Interviewer: The target is an archaeal DUF35 domain-containing protein: MTDTQDGSYDAFLDALEAGDGYYYECSNGHALVPPRRVCPHCGDRELERVTLPETGELVTHTTVAVPTPQFEDDAPYVTAIATFGSVKLTGILQNVDPSDVEIGQEVTVAVESAETTDERTITFHPHD

The starting binder is a nanobody, numbered sequentially along its chain: QLQLVESGGGLVQPGGSLRLSCEASGFTGVFLYMGWYRQAPGKQRELVAYIDVYGLIIYADSVKGRFTISRDNAKNTVYLQMNSLRPEDTAIYYCAKSDQLNIIEDNFYWGKGTPVTVSS

The predicted pose of the binder on its target:
């Protein structure tokens, strides 16, 4: 494997769709995805690929009623941040009533196409 | 080399308007986060507004209803329309952008800043 296979947002989405999600950690424990040549926090050049956990914990969420143009036909939707191992990811929360969402609940992660633009997005789904 | 360049700052009277923009050069990826921070003399840099790839927009309470953030992904450019400006908005305004899915400030690229002065 070369660094170029993991080095882009699209490469991360490809891996996530295939069930092979990842992030990188420097030797000082700072997490990043996609990887860069050096850790932007401490300058460390030693980066290790870490398997993204299959489940994460919801940290925060909000309802987007007035979206940016690329999501005009997808609104309203719930955007969220969830922690997977050492990273916090943003995504669109699916298959849940917003009133039933609890901070700390477990979610799984997937990739789905936005309805407005057919662009791939990160989605979160409740884990039973 | 990635560089972020802010423009649109200057001197304006209270109640006036300014429109800031921030262009990126030397970058071919996708910015997942774009935002504006400001720093007044003797104070810590504080968030003004940010917008993420999915349309989440967050404003500092002090600017809600007066400032509007927007982005143009084709140009990798973020804008801040500042209306009803007040003397307390006086600060250096910094553009921040990130290509990282891990959302922390240490992953941000920063512009050099554009001064905004609101004074009679």

Designer: All structures and outcomes here are predictions, and none has been tested by experiment.

Interviewer: What comes of the first step, N to I at position 107 in CDR3?

Designer: Predicted binding is about the same, so the start remains our reference, the best design so far. N107's backbone hydrogen-bonds to target R36, while isoleucine has no steady contact. Binder F108 gains packing on target P40, which may offset the loss.

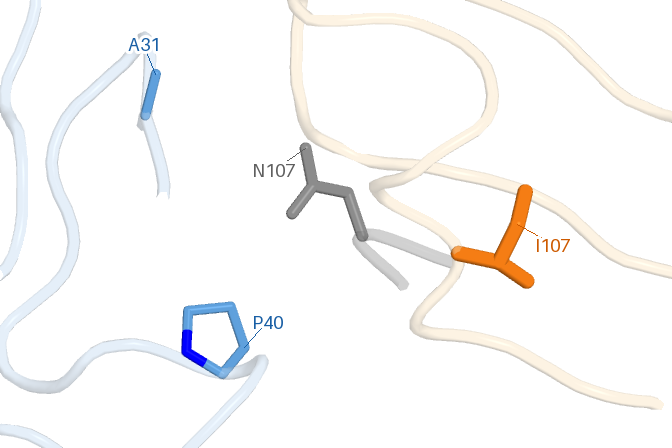
N to I at position 107, with the old side chain gray, the new one orange, and target A31 and P40 blue. These views use one predicted model apiece and draw its polar contacts as dashes; the discussion ignores those that don't recur across predictions.

Interviewer: What about I to D at position 104 with D to Q at position 106?

Designer: This is expected to be a stronger binder and becomes the reference. Q106 keeps the aspartate's hydrogen bond and packing with target H41, which D104 now grazes. I104 had no steady partner, so a polar residue may suit that spot, but neither replacement can be credited alone.

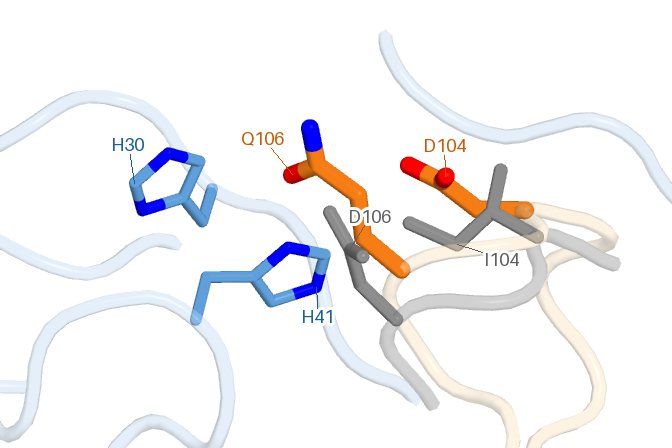
I to D at position 104 and D to Q at position 106, with target H30 and H41.

Interviewer: And I to E at position 103?

Designer: The predicted effect is strongly negative. I103 rests against target I81 and forms a backbone hydrogen bond with target K88. With glutamate, no reliable pose emerges, perhaps because a charge sits badly against that hydrophobic strand surface.

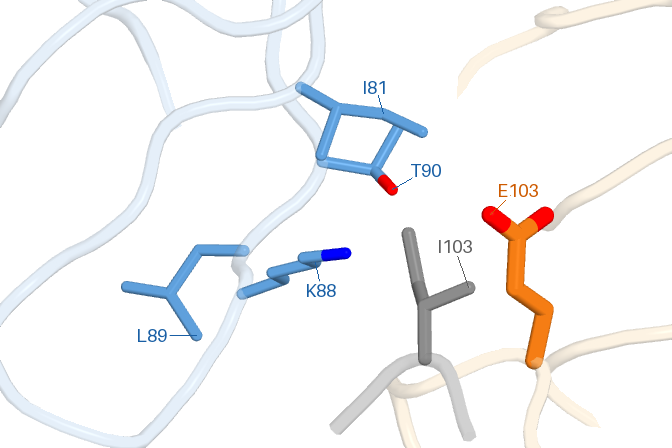
I to E at position 103, with target I81, K88, L89 and T90.

Interviewer: How do Y to T at position 54, N to T at position 102 and D to H at position 104 fare?

Designer: The variant is predicted to bind far worse and cannot be placed confidently. In the reference, CDR2's Y54 lies against target F71, I92 and T121, N102 hydrogen-bonds to the target backbone at A31 and K88, and D104 brushes target H41. The damage cannot be assigned to one replacement.

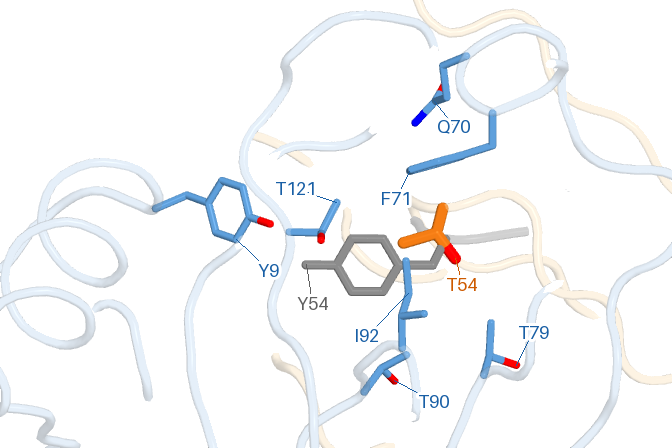
Y to T at position 54, laid onto the earlier pose, with target Y9, F71, I92 and T121.

Interviewer: In CDR1, what about L to F at position 32 with Y to T at position 33?

Designer: That is expected to be a weaker binder, so the reference stays. Leucine and phenylalanine both meet target Y9, and position 33 has no steady contact either way. The contacts don't explain the decline.

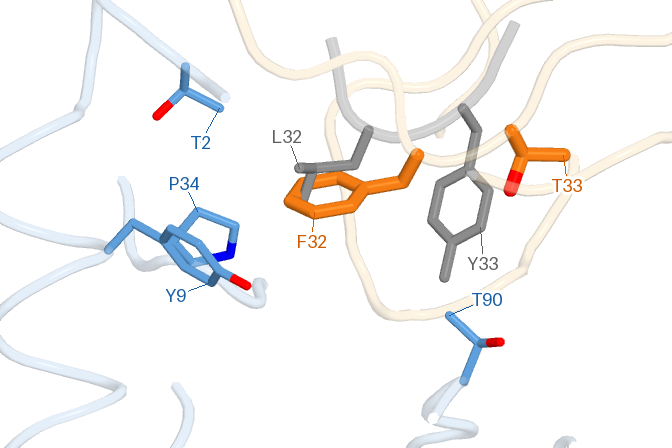
L to F at position 32 and Y to T at position 33, with target Y9 and P34.

Interviewer: Take F to D at position 27, L to I at position 32 and Q to W at position 100.

Designer: By the model, this is far less likely to bind, and its pose is uncertain. Binder F27 had no steady contact, and binder L32 lay against target Y9. Q100 in CDR3 hydrogen-bonded to the target backbone at V33 and P34. Bulky tryptophan may disrupt that, though the CDR1 replacements could also matter.

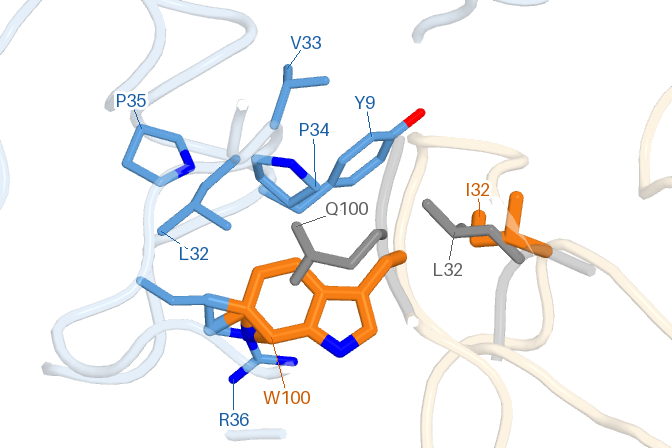
Q to W at position 100 and L to I at position 32, with target Y9, V33 and P34.

Interviewer: And L to H at position 32 with L to K at position 101?

Designer: The predicted effect is strongly negative, with no dependable pose. Both leucines touch target Y9, and L101 also meets target F12 and V33. This hydrophobic patch probably tolerates polar or charged groups poorly.

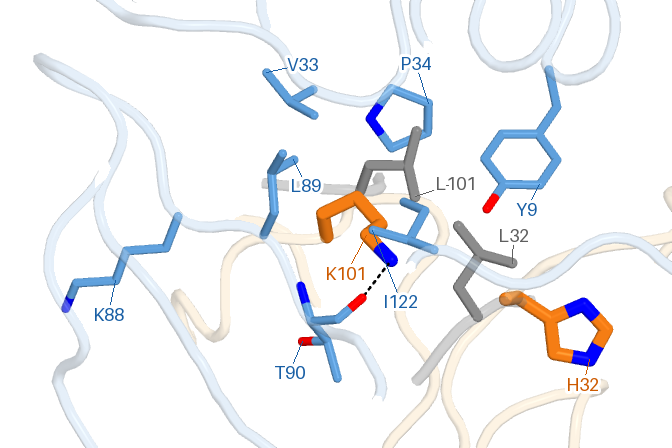
L to H at position 32 and L to K at position 101, with target Y9, V33 and L89.

Interviewer: What does I to L at position 58 do in CDR2?

Designer: The design is predicted to bind better and becomes the reference. Neither residue holds a steady target contact in this comparison, so the reason is unclear.

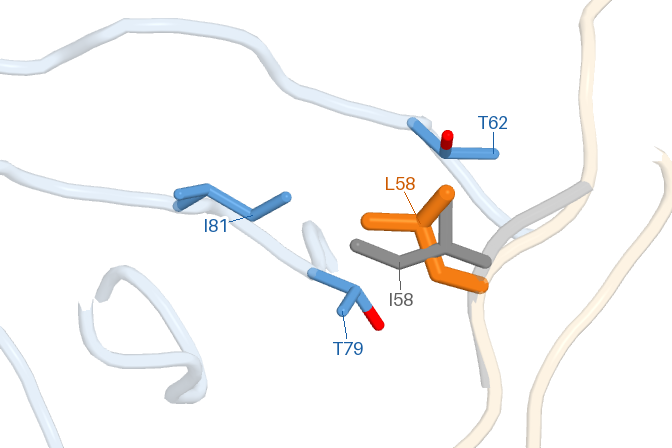
I to L at position 58, the old binder laid onto the new pose, with target T62, T79 and I81.

Interviewer: In the same loop, what about D to L at position 52?

Designer: The predicted effect is positive, and the leucine carries forward. The reference's aspartate has no steady partner, whereas leucine settles against target T90, plausibly sparing the cost of burying a charge. Binder Y50 and L56 gain packing on target I81 and F71 respectively, though CDR3 loses some.

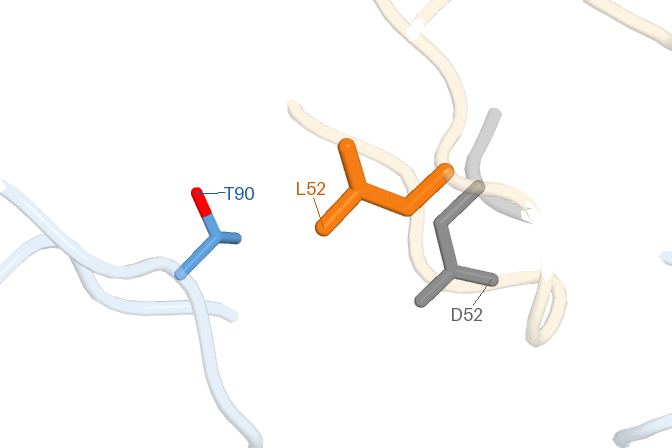
D to L at position 52, with target T90.

Interviewer: Back in CDR3, how does N to E at position 102 compare?

Designer: It is predicted to bind worse and is dropped. Glutamate keeps the packing on target V87 and the hydrogen bond to target K88's backbone, but loses the bond to target A31. Its charge or extra length may be unwelcome beside these strands.

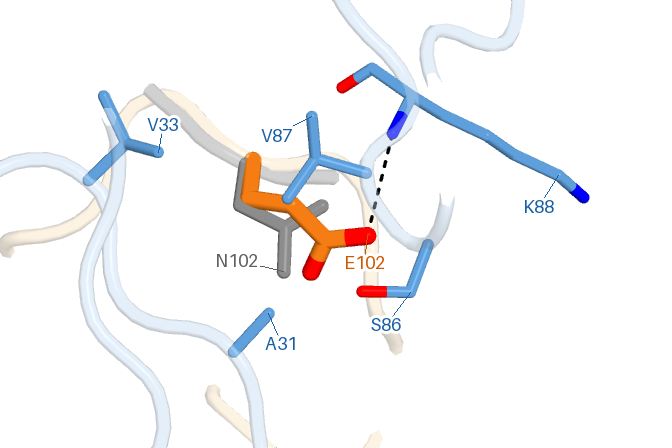
N to E at position 102, with target A31, V87 and K88.

Interviewer: And L to N at position 58?

Designer: By the model, it is less likely to bind, so leucine stays. In the current reference, L58 does lie against target T62, T79 and I81. Asparagine loses those contacts and the pose shifts, suggesting that this surface prefers a hydrophobic partner.

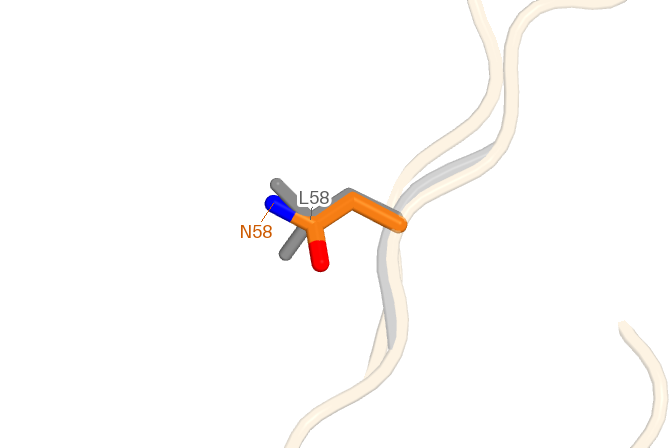
L to N at position 58, the old binder laid onto the new pose, with no target residue near enough to draw.

Interviewer: What follows from D to E at position 99 in CDR3?

Designer: Predicted binding is essentially unchanged, and the reference keeps aspartate. A salt bridge with target R36 gives way to a hydrogen bond with target Q5, apparently an even trade.

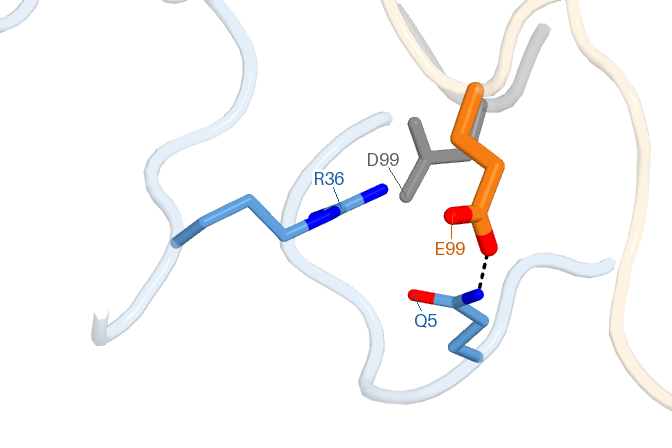
D to E at position 99, with target Q5 and R36.

Interviewer: The next step combines Y to N at position 54, N to T at position 102 and N to T at position 107. What happens?

Designer: It is expected to be a stronger binder and becomes the reference. Y54 leaned on target Y9 and T121 and hydrogen-bonded to target T90's backbone. N54 instead meets target F71 and hydrogen-bonds to target T121 and the R120 backbone. T102 retains target V87 and K88 but loses A31. T107 trades a hydrogen bond to target H41 for packing on P40 and H41. The gain belongs to the combination.

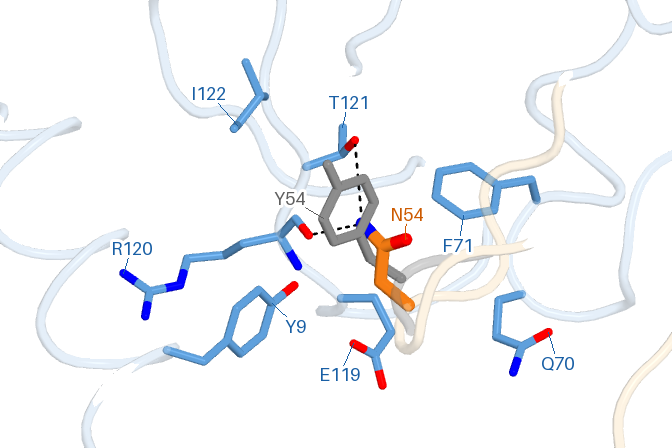
Y to N at position 54, with target Y9, F71, R120 and T121.

Interviewer: What about G to S at position 55, I to T at position 57 and I to T at position 103?

Designer: The predicted effect is negative, so none is kept. S55 adds packing on target T68 and Q70, but T57 loses isoleucine's contact with T68, and T103 loses the backbone hydrogen bond to target K88. Smaller, more polar threonines may seat these loops less well.

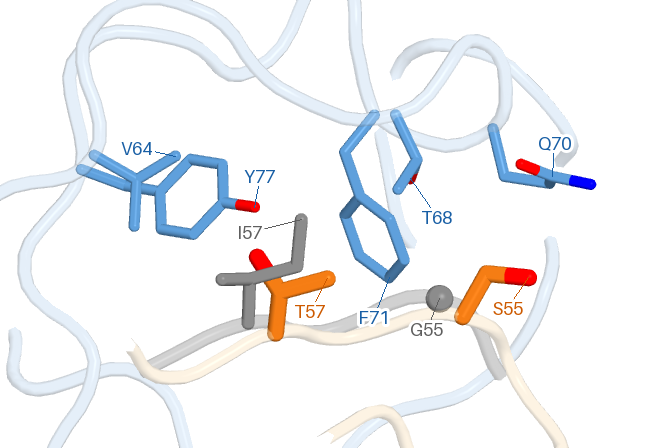
G to S at position 55 and I to T at position 57, with target T68, Q70 and F71.

Interviewer: And G to S at position 29, V to L at position 30 and Y to T at position 50?

Designer: This variant is predicted to bind far worse. In CDR1, S29 gains packing on target Q5, while position 30 stays marginal. Y50 lay against target I81 and T90 and hydrogen-bonded to T90, and threonine does neither. That loss is a likely cause, though this step doesn't isolate it.

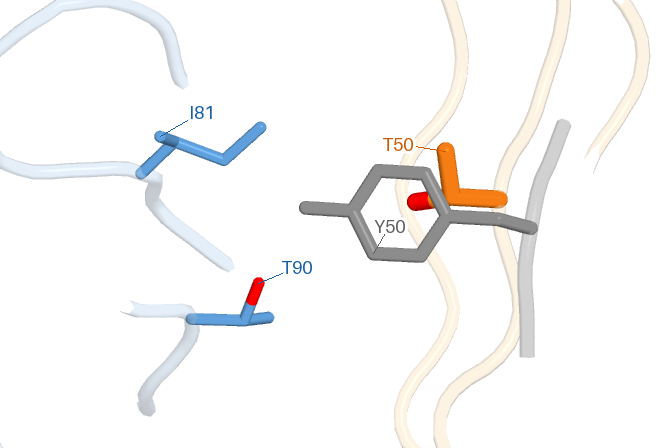
Y to T at position 50, with target I81 and T90.

Interviewer: Which design is best overall?

Designer: The one carrying L52, N54, L58, T102, D104, Q106 and T107, which has a confidently modelled interface and is predicted to bind far better than the start: QLQLVESGGGLVQPGGSLRLSCEASGFTGVFLYMGWYRQAPGKQRELVAYILVNGLILYADSVKGRFTISRDNAKNTVYLQMNSLRPEDTAIYYCAKSDQLTIDEQTFYWGKGTPVTVSS

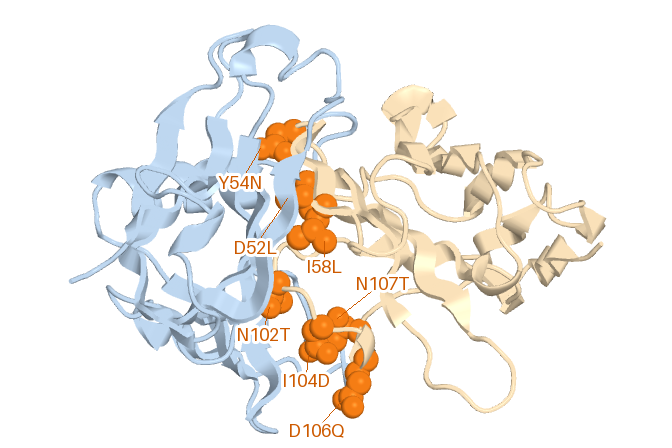
The whole final complex, with the target pale blue, the binder pale orange and side chains that differ from the start as orange spheres.

Interviewer: What does this target want from a binder?

Designer: The predictions favor an interface carried by CDR2 and CDR3. In CDR2, aromatic Y50 and leucines at 52, 56 and 58 cover the target strands around T79, I81 and T90, while N54 supplies hydrogen bonds. Binder L101, helped by CDR1's L32, covers the hydrophobic patch around target Y9.

In CDR3, they favor neutral polar side chains at 100 and 102 that bond to the target backbone, isoleucine at 103, and polar Q106 and T107 beside target H41. Position 99 accepts either acid. They disfavor charge at 102 and 103 and asparagine at 58. Less certainly, since these came in combinations, they also disfavor charge at 101, bulk at 100 and a small side chain at 50.